# Changing an antibody against UPF0235 protein MK0273

The target is UPF0235 protein MK0273 from Methanopyrus kandleri: MESPVKEHREGTLIRVRVNPDADTTDLKGVDEWRGVLEVDVAAPPVKGKANRELLEFLGRKLNTTCELVSGEKSREKLVLARDVSVDEVKERLGLR

The starting antibody Fv, numbered sequentially along each chain: VH: QVQLVQSGAEVKKPGASVKVSCKASGYTFTSDNIHWVRQAPGQGLEWMGYIDPKSGDTNYHQNFKDRVTMTRDTSISTAYMELSRLRSDDTAVYYCARGDGPWGLPSGFDPWGQGTTVTVSS VL: DIVMSQSPSSLSASVGDRVTITCKSSQSLLNEEFKVNFLAWYQQKPGKSPKLLIYWAKARLSGVPDRFSGSGSGTDFTLTISSLQPEDFATYYCQQEYDGSTFGQGTKLEIK

The predicted pose of the binder on its target:
């Protein structure tokens, strides 16, 4: 099964699948078949609102800056969490 | 802080060889590739190839594959580039630079060494 | 080799100007698995090593001022300096890492 996180020289890359227009922004778990972190986002998928909500949510959870690497117009996104290790990301997000 | 520190300037005659060293510090030497890039006076940047410090595997640009050898010594976190059969148009500044590891996602070179000037003259 | 063509070869601009530099590759730099372009931008001042500014076409390296931005995808890429500062006098290079690596020929930016 595949991990949603991968080491990078500037931090940790996270593969994310976003479900916009949710009631709350919340981490739903890992799809181990696809190697993605599933996140509900309490924002509509318009004008980058869902992307900003996602990045702010992950930034708070990880206590760092998160940037969108790819997937601006896709539910499947690649995020860079700066200056945190894979182990720190797993711990802070409650992943194995 | 991550640093790459290179050996000092070299003056060589045509036909000779030069070996430039690049000592890494501030990160796990075997986790990322070391690239070599040269710049002739007043010219742009020319990529020569890389070495994977963990395996010792290399990937040379076609223009250099007959004359370049890249090696490393992991016990002292040092990479080497040797260029043989030097000619006057090999006069350049030679840089080492850290790139991503072989399974990594290419994200540019950072940091670069300070450069080593190699002058080839008759 | 993937050919990287920069435009212009040189330009002069005043402090405060918005400057754009373009880079074209002879084939797509888009990695389909990760949906990122393997395109980077560098600044080089005389007598100094190149400094990485932007990677993946759009990601700013930590510590790089936010007046530097990158855009584009596939074969066409742009570096923008939104408000030119005196310290931005330098030569700028694009770089591909899709297949080996090649650099553009450089763009010399002179401050009027």
């Amino acid at each position: 099964m595949e991990s949603p996180v991968k080491e990078h020289r500037e931090g940790t890359l996270i593969r994310v699948r976003v479900n916009p227009d949710a009631d709350t922004t919340d981490l739903k778990g890992v799809d181990e078949w696809r190697g993605v972190l599933e996140v509900d986002v309490a924002a509509p998928p318009v004008k980058g609102k869902a992307n900003r909500e996602l990045l702010e949510f992950l930034g708070r959870k990880l206590n760092t800056t998160c940037e969108l690497v790819s997937g601006e117009k896709s539910r499947e996104k690649l995020v860079l969490a700066r200056d945190v290790s894979v182990d720190e990301v797993k711990e802070r997000l409650g992943l194995r | 802080q991550v640093q790459l520190v290179q050996s000092g300037a070299e003056v060589k005659k045509p036909g000779a060889s030069v070996k430039v060293s690049c000592k890494a510090s501030g990160y796990t030497f075997t986790s990322d590739n070391i690239h070599w890039v040269r710049q002739a006076p007043g010219q742009g940047l020319e990529w020569m190839g890389y070495i994977d410090p963990k395996s010792g595997d290399t990937n040379y640009h076609q223009n250099f594959k007959d004359r370049v050898t890249m090696t490393r010594d992991t016990s002292i976190s040092t990479a080497y580039m040797e260029l043989s059969r030097l000619r006057s148009d090999d006069t350049a500044v030679y840089y080492c630079a850290r790139g991503d590891g072989p399974w990594g996602l290419p994200s540019g070179f950072d940091p670069w060494g300070q450069g080593t000037t190699v002058t080839v003259s008759s | 080799d993937i050919v990287m063509s920069q435009s212009p070869s040189s330009l002069s601009a005043s402090v405060g100007d918005r400057v754009t530099i373009t880079c074209k590759s002879s084939q797509s730099l888009l990695n389909e698995e990760f949906k990122v372009n393997f395109l980077a931008w560098y600044q080089q001042k005389p007598g100094k090593s190149p400094k990485l500014l932007i990677y993946w076409a759009k990601a700013r390296l930590s510590g790089v001022p936010d007046r530097f931005s990158g855009s584009g995808s596939g074969t066409d890429f742009t570096l923008t300096i939104s408000s030119l500062q005196p310290e931005d006098f330098a030569t700028y290079y694009c770089q591909q890492e899709y297949d080996g690596s090649t650099f553009g020929q450089g763009t010399k930016l002179e401050i009027k």

All structures and binding effects described here are computed predictions, not measurements.

## Step 1: L:Y55→N

Is L:Y55→N predicted to make a weaker or stronger partner than the starting design, our first reference? (L: and H: mark the antibody's light and heavy chains; target residues have no prefix.)

Result: Far weaker, it appears. This framework tyrosine rests against H8 and E10 and hydrogen-bonds to E10 and R82. With asparagine, no reliable bound structure emerges, probably because a short amide cannot match the ring's surface or reach. Tyrosine stays.

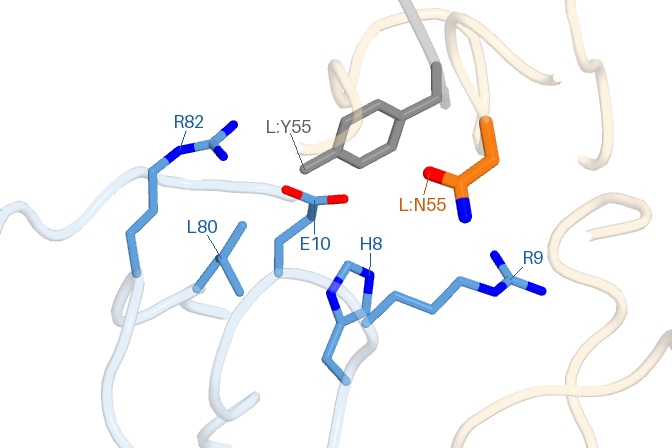
L:Y55→N, with the old side chain gray, the new one orange, and target residues H8, R9, E10, L80 and R82 blue. Here and below, any dashes link polar atoms that lie close in one sampled model; some don't hold up in repeat predictions, and the text doesn't count them.

## Step 2: H:D110→Y

Does H:D110→Y make the modelled antibody stickier?

Result: No, less sticky. The CDR-H3 aspartate has a backbone hydrogen bond with R9, whereas tyrosine only grazes that residue. A small acid likely suits the positive arginine better than a bulky ring does. The change is dropped.

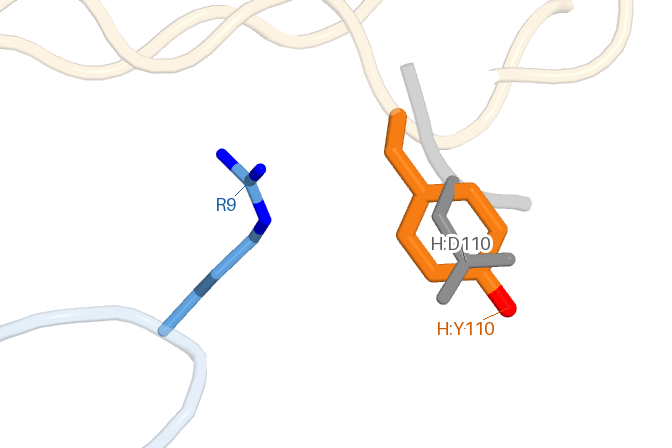
H:D110→Y beside target residue R9.

## Step 3: H:D32→W

Does predicted binding rise after H:D32→W?

Result: No, it stays about flat. Either residue at this CDR-H1 position lies against R9. New contacts from CDR-H3 to E2, K6 and E7 may offset losses that include the salt bridge from H:D100 to R9. The reference stands.

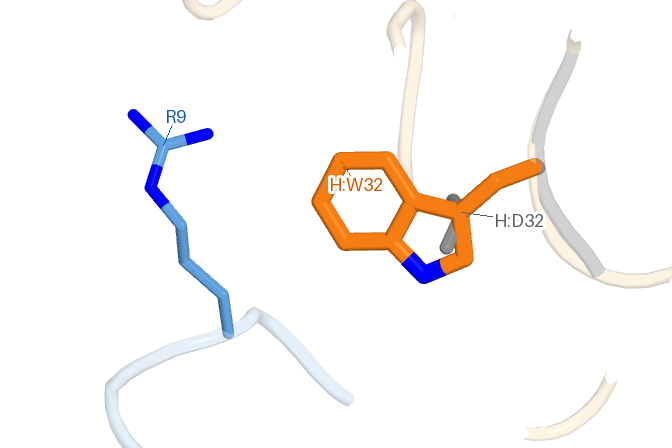
H:D32→W near target residue R9, with the old binder laid onto the new pose.

## Step 4: L:K35→I

Would the antibody bind better or worse after L:K35→I?

Result: Worse, by the prediction. The CDR-L1 lysine only brushes S70, and isoleucine adds faint contact with G71, S74 and E76. This polar patch offers little to a hydrophobic side chain, which may explain the drop, as may contacts lost elsewhere with H8 and R9. Lysine stays.

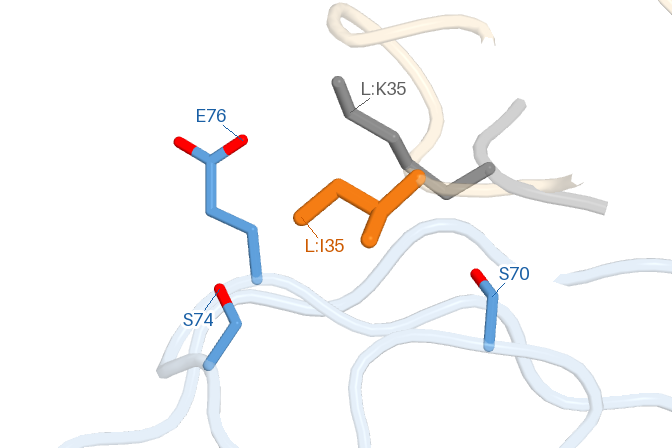
L:K35→I with target residues S70, S74 and E76.

## Step 5: H:F109→M

Is H:F109→M expected to make a better binder?

Result: No, it is much the same. This CDR-H3 phenylalanine hardly reaches R9, and methionine makes no consistent target contact, so there seems little to gain or lose. The change is not kept.

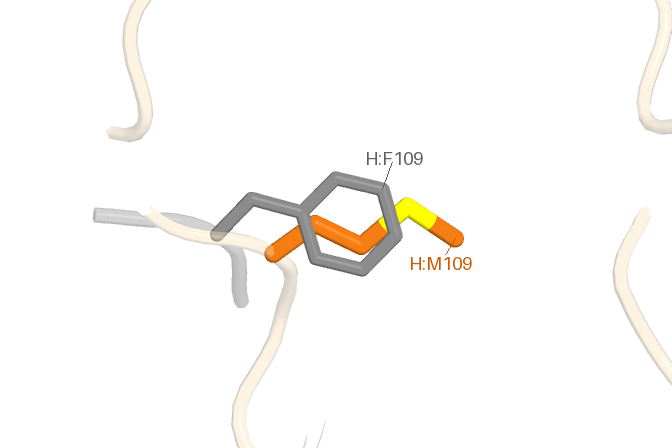
H:F109→M, with no target residue close enough to draw.

## Step 6: L:E33→D

Is the L:E33→D variant a weaker or stronger partner?

Result: Neither, as modelled. The shorter acid keeps the salt bridge from CDR-L1 to R15, on a target strand, and adds a backbone hydrogen bond to it. Either side-chain length appears to serve. The reference keeps glutamate.

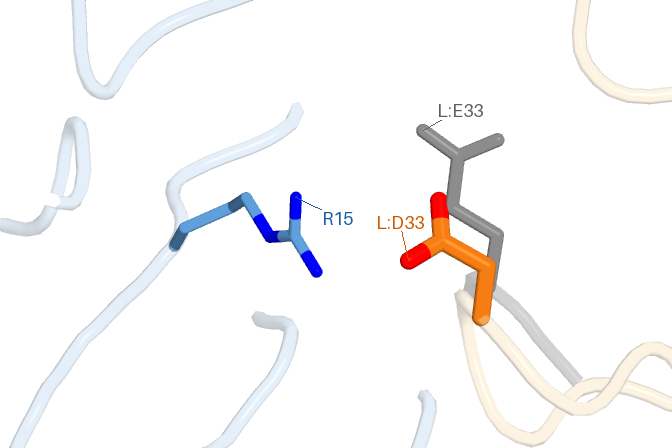
L:E33→D beside target residue R15.

## Step 7: H:G108→H

Does H:G108→H make the antibody stickier?

Result: No, it is predicted to be less sticky. Glycine forms a backbone hydrogen bond with R9, while histidine merely skims H8 and R9. Neighbouring H:S107 also loses hydrogen bonds to both, although R9 finds other partners. This stretch of CDR-H3 may need glycine's small size or flexibility. The change is dropped.

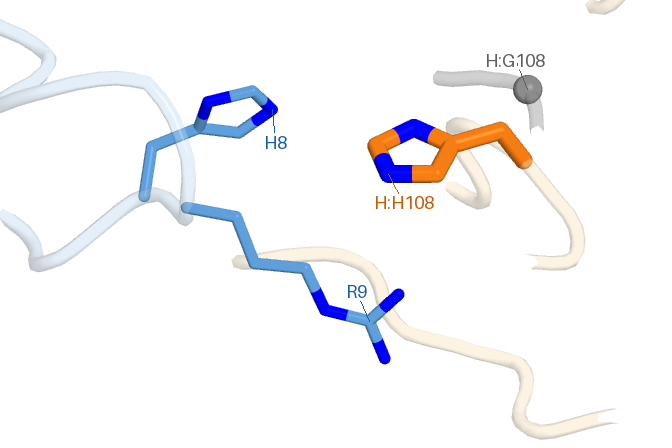
H:G108→H with target residues H8 and R9.

## Step 8: H:D100→W

Does computed binding rise after H:D100→W?

Result: No, it falls. The CDR-H3 aspartate sits against R9 and forms a salt bridge with it. Tryptophan lies against H8 and R9 but has no charge to offer. H:D110 picks up a bridge to R9, yet several other contacts with H8 and E10 go, suggesting that the large ring unsettles the fit. Aspartate stays.

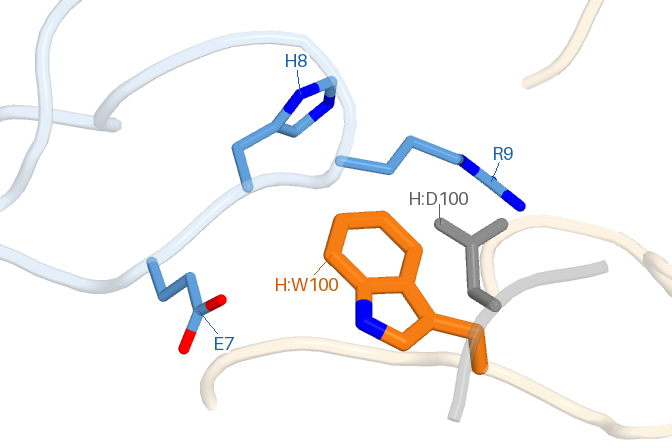
H:D100→W among target residues E7, H8 and R9.

## Step 9: H:G104→K

Would the antibody bind better or worse after H:G104→K?

Result: Better, in the prediction. This CDR-H3 glycine has no lasting contact with the target. Lysine reaches E7, lies against it and forms a salt bridge. The gain plausibly comes from adding a charge pair without giving up another contact. This variant becomes the reference.

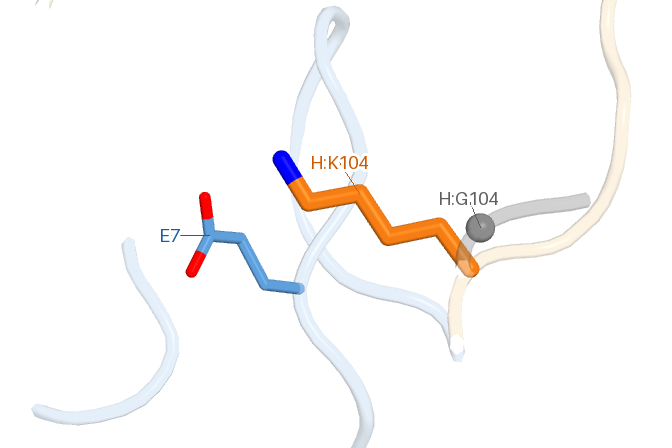
H:G104→K beside target residue E7.

## Step 10: L:W56→N

Does L:W56→N make the new reference a better binder?

Result: No, it is predicted to be a far worse one. The CDR-L2 tryptophan covers H8, L13 and V69, and the asparagine variant yields no dependable complex. A small polar group probably cannot replace a broad ring on this largely hydrophobic patch. Tryptophan stays.

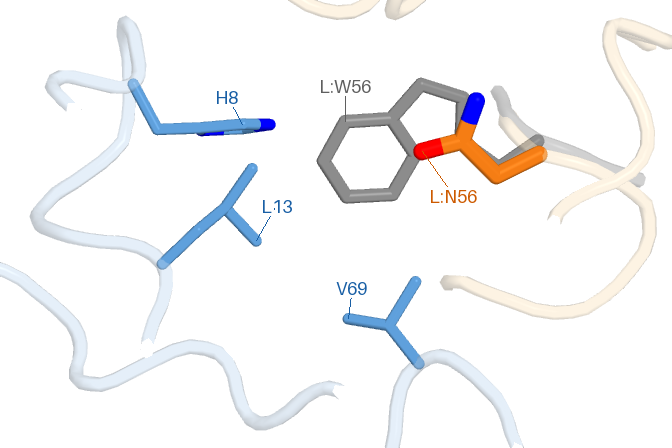
L:W56→N with target residues H8, L13 and V69.

## Step 11: L:L61→Q

Is the L:L61→Q variant modelled as a weaker or stronger partner?

Result: Apparently neither. The CDR-L2 leucine leans on E10, which glutamine scarcely meets. That contact may matter little, or small gains at R9 and R15 may cover its loss. The reference stands.

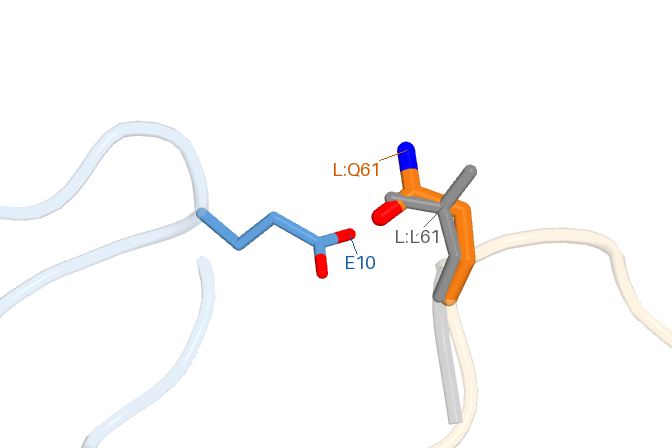
L:L61→Q beside target residue E10.

## Step 12: H:P102→G

Is H:P102→G expected to make the antibody stickier?

Result: No, about equally sticky. Proline has no stable target contact, and glycine only grazes K6. CDR-H3, presumably now more flexible, trades partners: H:D100 moves its salt bridge from R9 to K6, and H:G101 gains a backbone hydrogen bond to K6. The trade looks even, and proline stays.

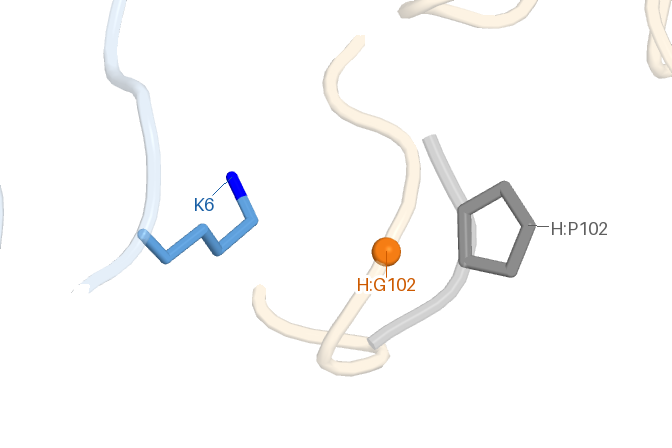
H:P102→G near target residue K6, with the old binder laid onto the new pose.

## Step 13: L:E33→Q

Does predicted binding rise after L:E33→Q?

Result: No, it falls. Glutamine is about the size of glutamate but neutral, and the salt bridge with R15 gives way to faint contact with E2 and R15. Since aspartate is tolerated here, negative charge seems to be what counts. The change is dropped.

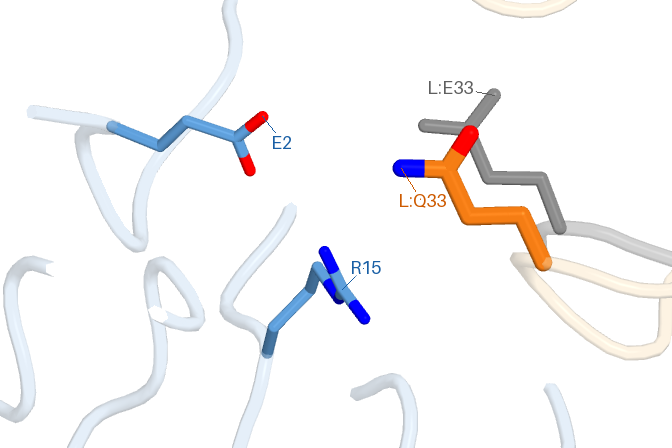
L:E33→Q with target residues E2 and R15.

## Step 14: L:S62→H

Would the modelled antibody bind better or worse after L:S62→H?

Result: Worse, apparently. Both residues make the same backbone hydrogen bond from CDR-L2 to E10, so the contacts do not explain the decline. Serine stays.

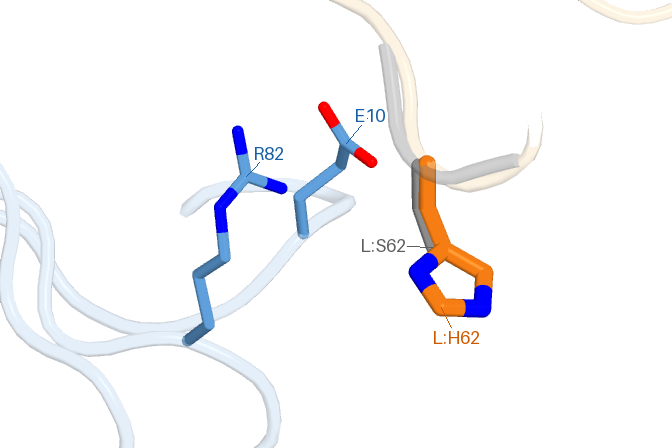
L:S62→H with target residues E10 and R82.

## Step 15: L:A59→I

Does L:A59→I make the antibody a better binder?

Result: Yes, it is predicted to be far better. The CDR-L2 alanine makes no sustained target contact. Isoleucine settles against V69, and neighbouring L:K58 now does too. The larger, branched side chain likely extends the hydrophobic contact that L:W56 already makes on this strand. The change joins H:G104→K in the reference.

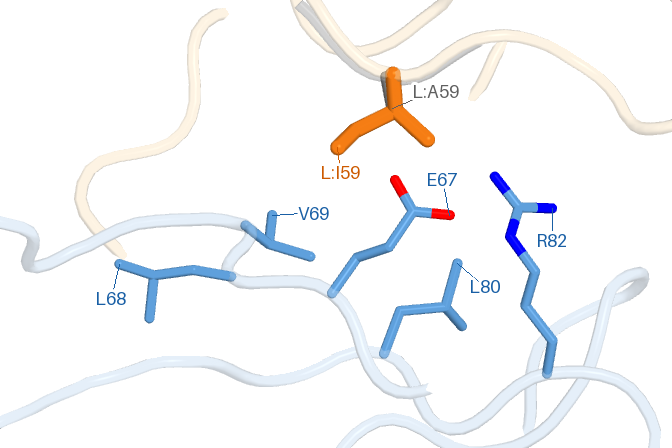
L:A59→I with target residues E67, L68, V69, L80 and R82.

## Step 16: H:W103→Q

Is the H:W103→Q variant a weaker or stronger partner?

Result: Slightly stronger, as computed. The backbone hydrogen bond from this CDR-H3 position to K6 survives, so the ring seems dispensable. H:L105 and L:F34 gain contact with K6, and H:D100 with R9, perhaps just outweighing what H:S107 loses at H8. The change is carried forward.

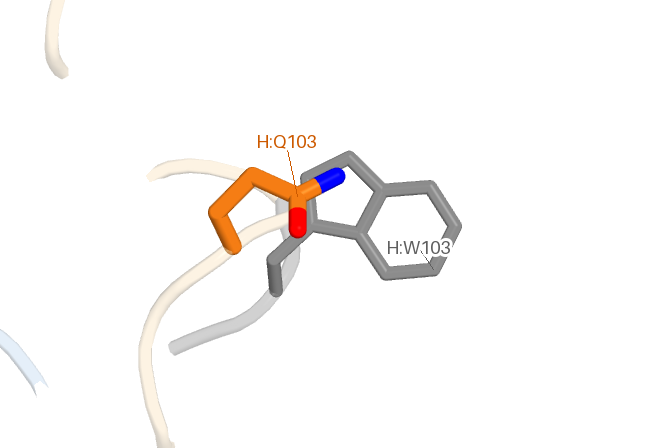
H:W103→Q, with no target residue near enough to draw.

## Step 17: H:L105→I

Does H:L105→I make the antibody stickier?

Result: No, it is predicted to be about equally sticky. Both isomers nestle against K6 and L13, suggesting that this CDR-H3 position accepts either hydrophobic shape. Leucine stays.

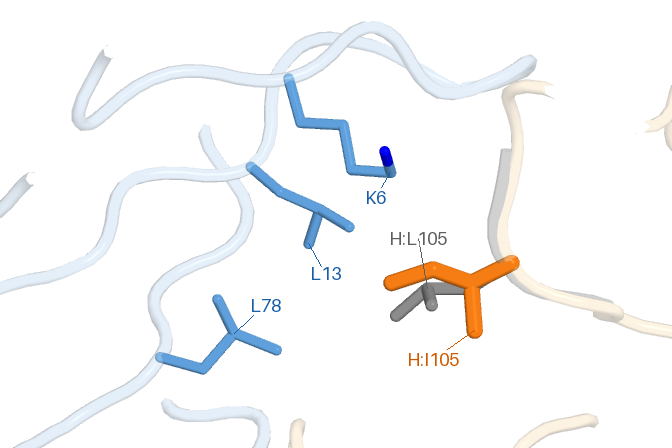
H:L105→I with target residues K6, L13 and L78.

## The final design: H:G104→K + L:A59→I + H:W103→Q

The best design is predicted to bind far better than the start, and its interface is modelled with confidence.

Its sequence: VH: QVQLVQSGAEVKKPGASVKVSCKASGYTFTSDNIHWVRQAPGQGLEWMGYIDPKSGDTNYHQNFKDRVTMTRDTSISTAYMELSRLRSDDTAVYYCARGDGPQKLPSGFDPWGQGTTVTVSS VL: DIVMSQSPSSLSASVGDRVTITCKSSQSLLNEEFKVNFLAWYQQKPGKSPKLLIYWAKIRLSGVPDRFSGSGSGTDFTLTISSLQPEDFATYYCQQEYDGSTFGQGTKLEIK

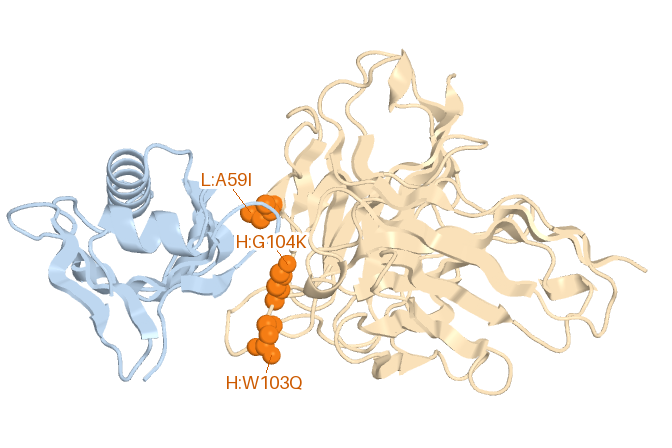
The final complex, with the target pale blue, the binder pale orange and the side chains that differ from the start as orange spheres.

## What this target wants

The predictions favor aromatic and hydrophobic cover from the light chain: L:Y55 against H8 and E10, L:W56 across H8, L13 and V69, and isoleucine at L:59 against V69. L:F34 also lies on K6, R15 and L78, though no step tests it.

Around that core, they favor matched charges: lysine at H:104 for E7, aspartate at H:100 for R9, and either acid at L:33 for R15. The small residues H:S107, H:G108 and H:D110 hold R9 through backbone hydrogen bonds. Leucine or isoleucine serves at H:105, and glutamine has a slight edge over tryptophan at H:103.

The predictions argue most strongly against replacing L:Y55 or L:W56 with a small polar residue like asparagine. They also disfavor neutralizing L:E33, putting isoleucine at L:35, and placing bulky rings at H:100, H:108, H:110 or L:62, beside the target's H8–E10 loop.